# Editing a minibinder against an NlpC/P60 domain protein

The target was an NlpC/P60 domain-containing protein from Bacteroidota, possibly one domain of a longer chain. Its binding site consisted largely of loops, with some strand and helix residues.

Target sequence: MGTSNNSDISIHNGITMNPVDRVKDKEAAKINPTEGNTLQKKYASMLGVLPNMLHNFSLYQFIDEWYGVRYRYGGTDKSGIDCSAFVQRLYEQVFGTDVVRTAFEQFQSVDLMKNINNLREGDLVFFRIHRKRISHVGIYLVNNFFVHASLSQGVMISNLNEDYWQRFFAGAGRVMHDNG

Starting minibinder, 69 residues: MSPEEKDHLVQTLVNVLEDTYGENFFDYSPSERVELVRGLDDGGSPKINEAIARAAVARFIRRRRRRRR

Co-folded model of the target and the binder:
Amino acid sequence: MGTSNNSDISIHNGITMNPVDRVKDKEAAKINPTEGNTLQKKYASMLGVLPNMLHNFSLYQFIDEWYGVRYRYGGTDKSGIDCSAFVQRLYEQVFGTDVVRTAFEQFQSVDLMKNINNLREGDLVFFRIHRKRISHVGIYLVNNFFVHASLSQGVMISNLNEDYWQRFFAGAGRVMHDNG
Amino acid sequence: MSPEEKDHLVQTLVNVLEDTYGENFFDYSPSERVELVRGLDDGGSPKINEAIARAAVARFIRRRRRRRR
């Protein structure tokens, strides 16, 4: 049973392959390439990467649907949302995972990274904005970009290399998948 | 920015100040309070100018005085 190394096709066997490609091709065929290509091109341009770097279609579909939703302290829906509730909505809908409510609790709940060079799509990035405790949170994407509910701008993509975010950066961590 | 958008932003800032600082906001000097609010501007295009920050501080103070004192 050889491994096909070029595409990460379902790993197990039995289910495998041949002309197989039948499973693999069927999965690919069920994804609408035109819609995926449009979102990939839009967000790849925004994130400064090639479109094939953006693999998680449902993530960018979620981001696109929520982009620009205004910030509201304690808000949990499209009439207004706060930073940690935005993380909750994204994780529930994109990753099928429940996340605790507040940014500080989210910070306590993740596997904190020792080396931020290990950031991957979906990791949480945390900030202390004029406070001792964590007061803001976002979701890392790629190329130092993260998506978050900005207090002044609503849901938007920002970059960790901006002076504001560098100044207040407090850590990053990975959500533990215990229910999902 | 429309008057409605300004009001929403000012109210958002007031709610953040209540949660973040509460009474501890008064531990800061008047000039520090304005700078703290301006420092909450986390977008690429600044929207929290001095006038908006001063409005948020004033509304925060009025809201706290009205609630109990």

The site took in the target's R70 to Y73, I129 to R131 and S150 to Q153, along with the aromatic pair Y164 and W165. In the starting design, the binder's first helix lay against target R70, Y71, Y73 and L151, and its third helix reached H130 and Y164. From the binder loop that followed, D42 hydrogen-bonded to target S150 and S152 and rested against Y164 and W165.

All structures and outcomes here were computed predictions of the interface, and none was measured in a laboratory.

## Mutant 1

Following V to F at position 16 and L to P at position 36, the binder was predicted to bind more weakly. Binder V16 had rested against target Y73 and L151, and binder L36 against target H130. The mutant could not be placed reliably. Phenylalanine may have crowded the interface, or proline may have disrupted the third helix. The starting design was retained.

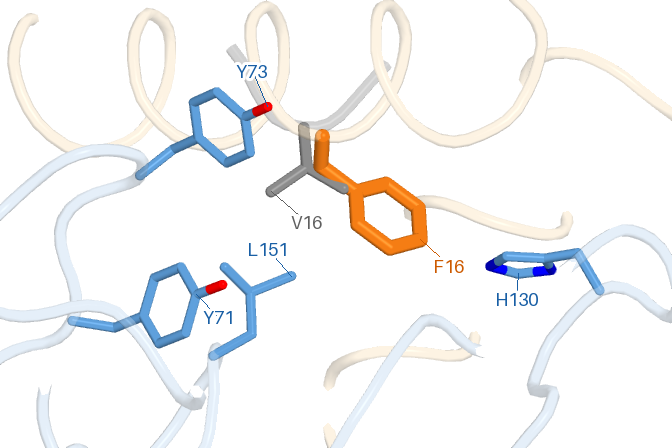
V to F at binder position 16, with the old side chain gray, the new one orange, and target Y71, Y73, H130 and L151 blue. Only one of the repeated predictions is pictured each time, with dashes for its possible hydrogen bonds; only those that persist from model to model count as bonds in the text.

## Mutant 2

Bearing N to S at position 15 and D to M at position 41, the binder was predicted to bind far more strongly. Binder S15 kept the first helix's contact with target Y73. In the loop, M41 replaced a hydrogen bond to target S152 with nonpolar packing. Its neighbour D42 gained a hydrogen bond to target Q153 and lost one to the L151 backbone, and some packing on target S150 and L151 also went. Removing one of two adjacent negative charges may have let the loop settle better. Both edits were carried forward.

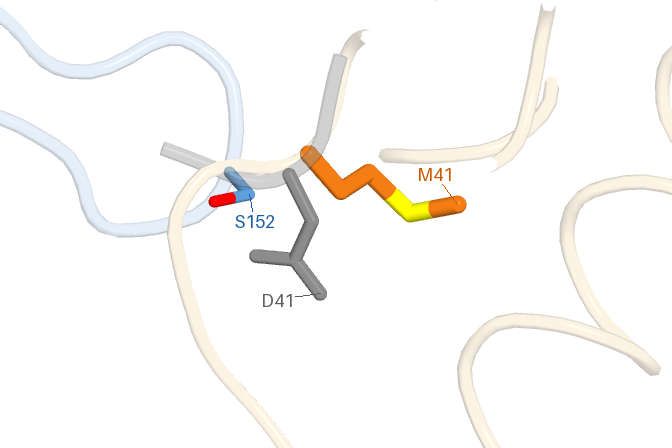
D to M at binder position 41, beside target S152.

## Mutant 3

Against the best design so far, E to D at position 4 with L to R at position 9 likely lost heavily on predicted binding. Binder E4 had formed a salt bridge with target R70, while binder L9 had lain against target L151 and S152. No dependable binding arrangement emerged. A long, charged arginine may have been a poor substitute in that nonpolar contact. Neither edit was kept.

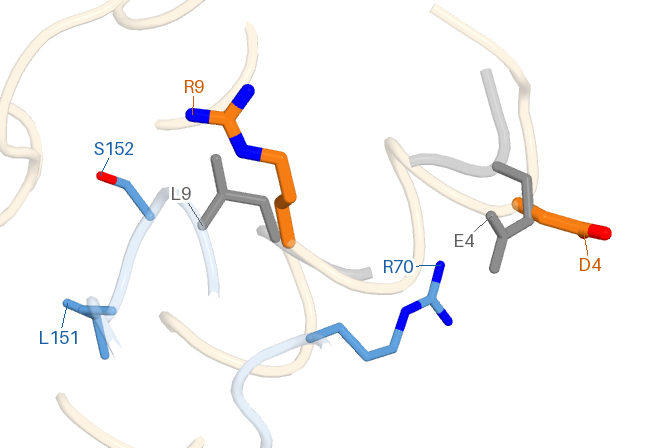
L to R at binder position 9 and E to D at position 4, with target R70, L151 and S152.

## Mutant 4

The predicted affinity conferred by L to F at position 36 and D to T at position 42 fell far below that of the best design so far. Binder L36 had only grazed target H130, whereas binder D42 had hydrogen-bonded to target S150, S152 and Q153. The mutant's position on the target was uncertain. Neutral, branched threonine probably could not reproduce the carboxylate's bonds, though the phenylalanine may also have contributed. Both edits were dropped.

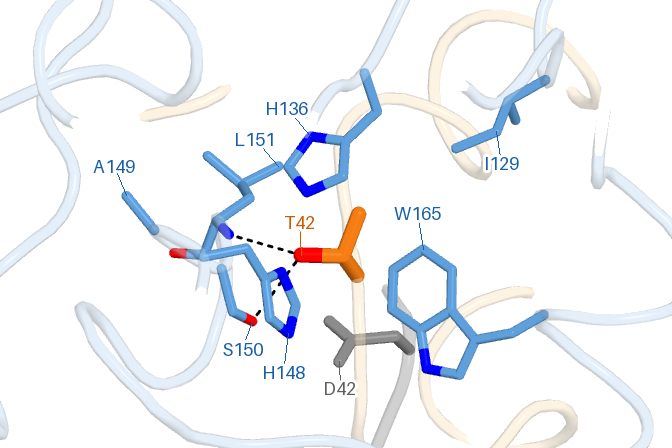
D to T at binder position 42, among target residues including H148, S150, L151 and W165.

## Mutant 5

Following T to N at position 12 and D to E at position 19, the binder was expected to bind more strongly. Binder T12 had simply leaned on target Y71 and L151. N12 stayed against Y71 and added hydrogen bonds to the backbone of target Y71 and Y73, plausibly because an amide can both donate and accept. Binder E19 kept the aspartate's hydrogen bond and packing with target Y73. Both edits were carried forward.

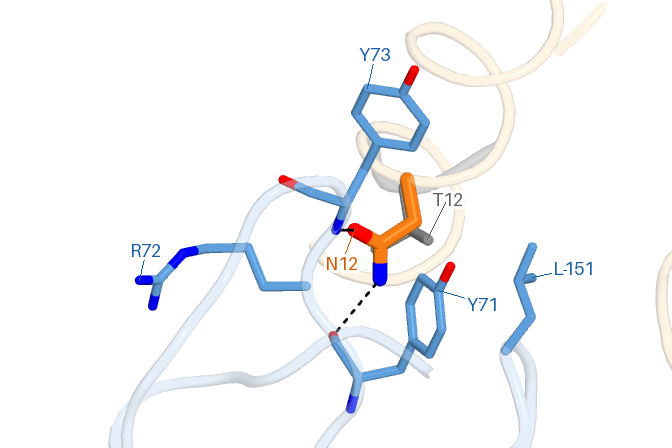
T to N at binder position 12, with target Y71, R72, Y73 and L151.

## Mutant 6

Bearing L to N at position 36 and M to W at position 41, the binder was predicted to bind far less strongly. The edits replaced a light contact with target H130 and the methionine lying against target S152, and no trustworthy complex resulted. A rigid indole may not have fitted where flexible methionine did. The pair was discarded.

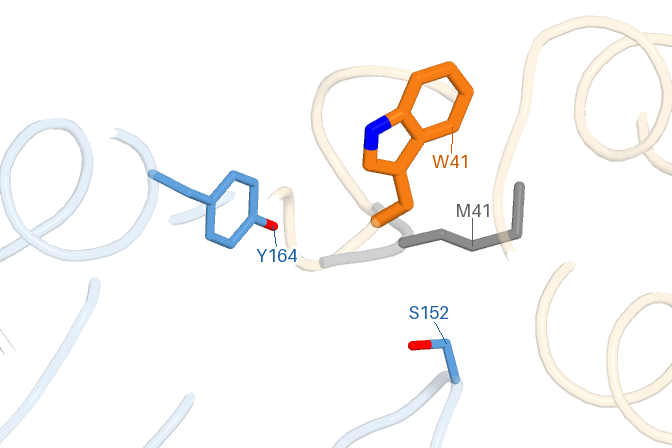
M to W at binder position 41, with target S152 and Y164.

## Mutant 7

Against the best design so far, H to Y at position 8 with L to D at position 36 likely tied on predicted binding. Binder Y8 kept the histidine's hydrogen bond to the target Y71 backbone and its contact with R70, while trading packing on R72 for Y71. Binder D36 formed a salt bridge with target R131 in place of the faint H130 contact. The new charge pair came with no net gain, perhaps because such pairs must compete with water. Neither edit was adopted.

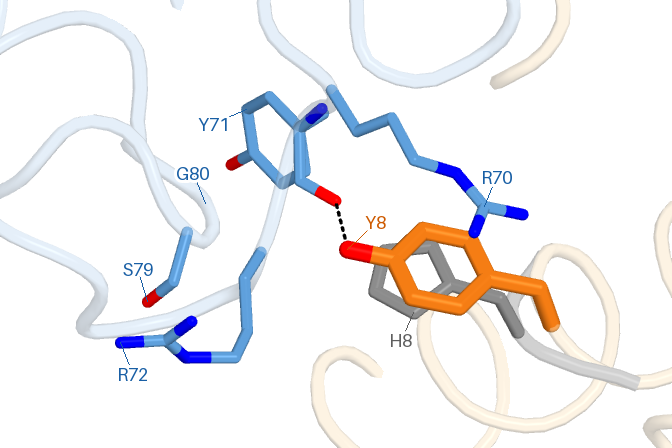
H to Y at binder position 8, near target R70, Y71 and R72.

## Mutant 8

The computed affinity with L to A at position 9 and M to R at position 41 trailed that of the best design so far by a wide margin. Both original side chains had touched target S152, and the leucine had also reached target L151. The mutant found no convincing placement. Alanine may have been too small to maintain the packing, and arginine too polar to replace methionine. Both edits were rejected.

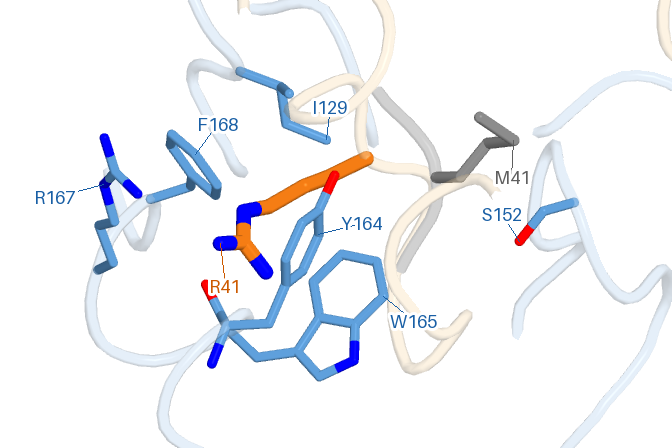
M to R at binder position 41, laid onto the earlier design's pose, near target S152, Y164, W165 and R167.

## Mutant 9

Following Y to W at position 21 and D to G at position 42, the binder was predicted to bind far more weakly. Binder Y21 had only brushed target H130 and R131. Glycine removed the side chain that had bonded to target S150, S152 and Q153, and probably loosened the binder loop. That seemed the likelier cause, although no reliable complex was available to check it. Neither edit was kept.

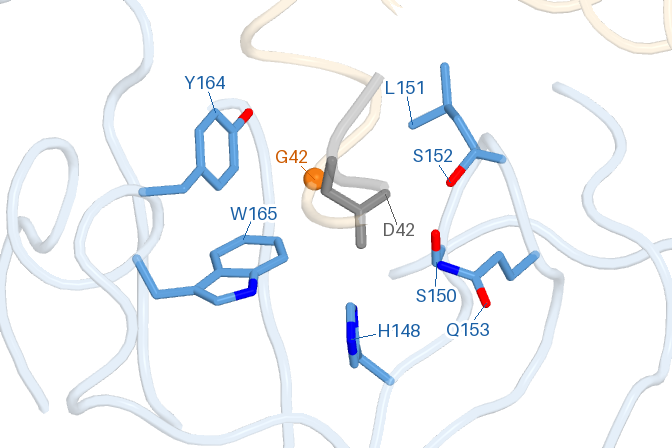
D to G at binder position 42, with target S150, S152, Q153, Y164 and W165.

## Mutant 10

Bearing H to N at position 8 and T to A at position 20, the binder was modelled as binding more strongly. Binder N8 preserved the hydrogen bond to the target Y71 backbone but shed packing on R70 and R72. Further along the first helix, A20 still touched target R131 without threonine's hydrogen bond. These contacts did not explain the gain, though alanine's preference for helices may have helped. Both edits were carried forward.

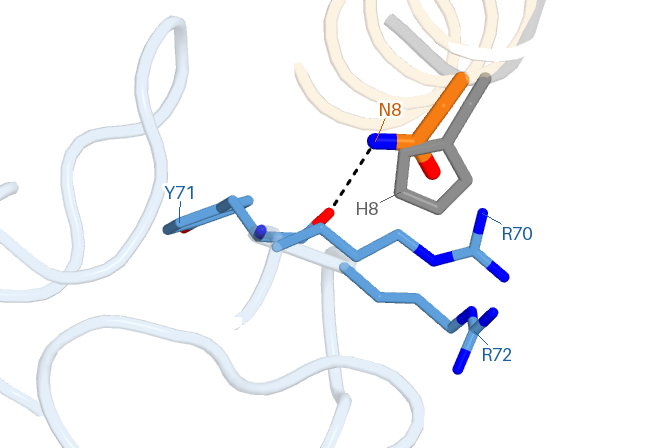
H to N at binder position 8, with target R70, Y71 and R72.

## Mutant 11

Against the best design so far, L to I at position 40 with G to S at position 43 likely lost a great deal of predicted binding strength. Binder I40 kept its backbone hydrogen bond to target Y164 but lost leucine's packing on H130, and binder S43 pressed more closely on target Q153. Elsewhere, binder E4 lost its salt bridge to target R70, M41 its packing on S152, and D42 its hydrogen bond to Q153. Such scattered losses suggested that the whole binder had shifted. Both edits were dropped.

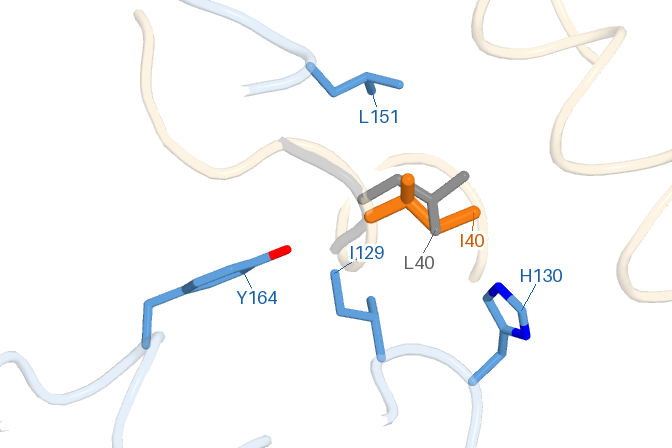
L to I at binder position 40, with target I129, H130, L151 and Y164.

## Mutant 12

The predicted affinity conferred by N to D at position 12 and E to D at position 19 trailed that of the best design so far. Binder D12 gained a salt bridge with target R70, and binder D19 a hydrogen bond to target Y73. However, binder positions 8 and 12 both lost their bonds to the target Y71 backbone, and E4 lost its own bridge to R70. Aspartate lacks the amide's donor, and it may also have drawn the arginine away. The pair was discarded.

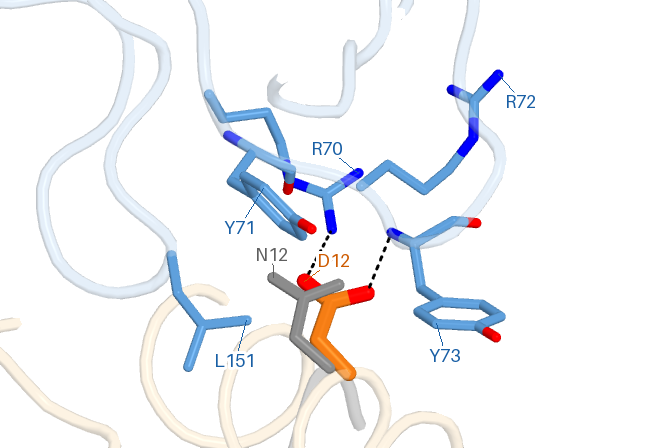
N to D at binder position 12, with target R70, Y71, R72 and Y73.

## Mutant 13

Following E to N at position 4 and V to E at position 16, the binder was expected to bind far more weakly. Binder N4 lost the salt bridge with target R70 and made no lasting contact. Binder E16 gave up valine's packing on target Y73, instead touching L151 and pairing with R131. The new bridge apparently could not offset the losses, or the cost of placing a charge beside leucine. Neither edit was kept.

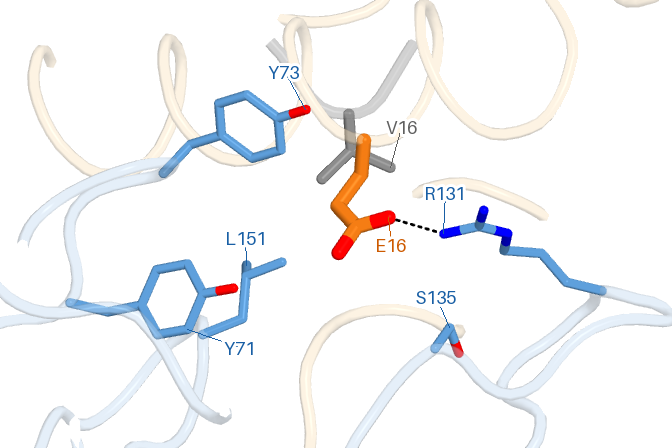
V to E at binder position 16, near target Y73, R131 and L151.

## Mutant 14

Bearing E to D at position 4 and L to V at position 9, the binder was predicted to bind more strongly. Binder D4 held the salt bridge with target R70, and V9 stayed against target S152 while leaving L151. Binder D42 gained a backbone hydrogen bond to target Q153, so the shorter side chains may have allowed closer seating. Mutant 3 had also carried D4, which pointed to its arginine as the problem, although other positions had changed since. Both edits were carried forward.

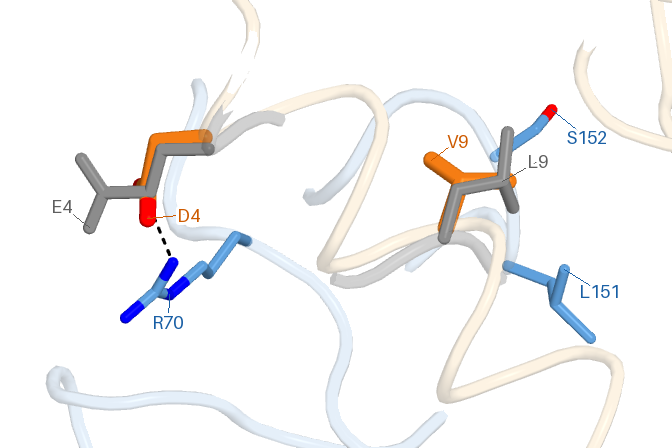
L to V at binder position 9 and E to D at position 4, with target R70, L151 and S152.

## Mutant 15

Against the best design so far, L to I at position 13 with M to D at position 41 likely lost by a large margin on computed binding. Binder I13 scarcely reached target L151, where leucine had sat snugly. Binder D41 recovered its hydrogen bond to target S152, and D42 regained contacts with target S150 and L151. Meanwhile, binder V9 came off S152, and the backbones of binder L40 and D42 lost their bonds to target Y164 and Q153, respectively. This looked like a partial reversal of mutant 2. Both edits were rejected.

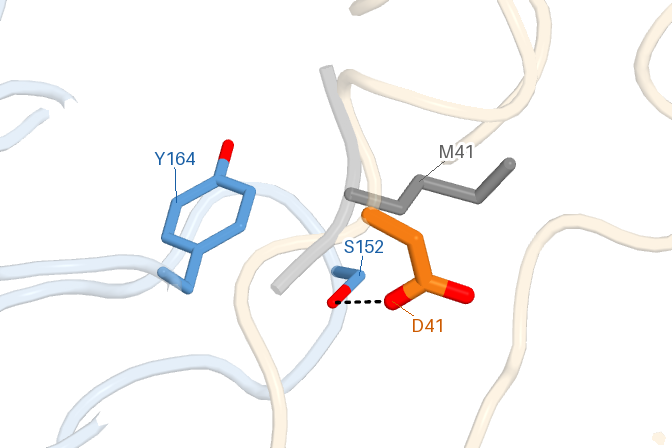
M to D at binder position 41, with target S152 and Y164.

## Mutant 16

The modelled affinity with G to I at position 39 and G to S at position 43 fell far short of that of the best design so far. The backbone of binder G39 had hydrogen-bonded to target Y164, and binder G43 had lightly touched target Q153. The mutant could not be positioned with confidence. These glycines may have permitted a close approach or a turn that side chains hindered. Neither edit was kept.

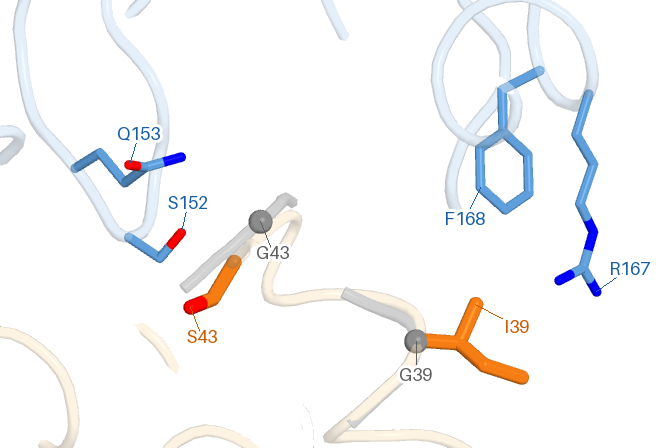
G to I at binder position 39 and G to S at position 43, laid onto the earlier design's pose, with target S152, Q153, R167 and F168.

## The final design and what this target wants

Mutant 14 was the best design overall, with predicted binding far stronger than at the start. Its accumulated edits left D4, N8, V9, N12, S15, E19, A20 and M41 in the binder.

Final sequence: MSPDEKDNVVQNLVSVLEEAYGENFFDYSPSERVELVRGLMDGGSPKINEAIARAAVARFIRRRRRRRR

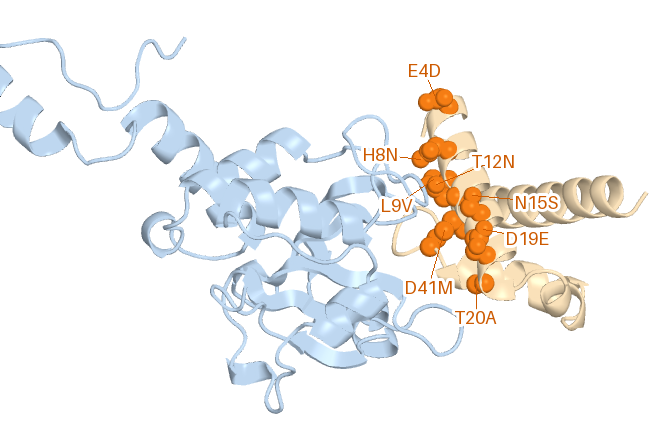
The whole final complex, with the target pale blue, the binder pale orange and the side chains that differ from the start as orange spheres.

Because every mutant carried paired edits, preferences at single positions remained inferences. Along the binder's first helix, the predictions favored an acid at position 4 for target R70, and neutral amides at 8 and 12 for the backbone around target Y71 and Y73. They favored medium-sized nonpolar side chains at 9, 13 and 16, facing target S152, L151 and Y73, respectively. Small residues sufficed at 15 and 20.

In the binder's third helix and loop, they favored leucine at 40 against target H130, flexible methionine at 41 against S152, and aspartate at 42 to bond with S150, S152 and Q153, all flanked by glycines at 39 and 43. They argued against replacing that aspartate or those glycines, putting charge at 9, 12, 16 or 41, placing large rings at 16 or 41, and swapping leucine for isoleucine at 13 or 40. New salt bridges never accompanied a predicted gain, whereas every improved design preserved the hydrogen bonding to the target's Y71 backbone and to S150 and S152.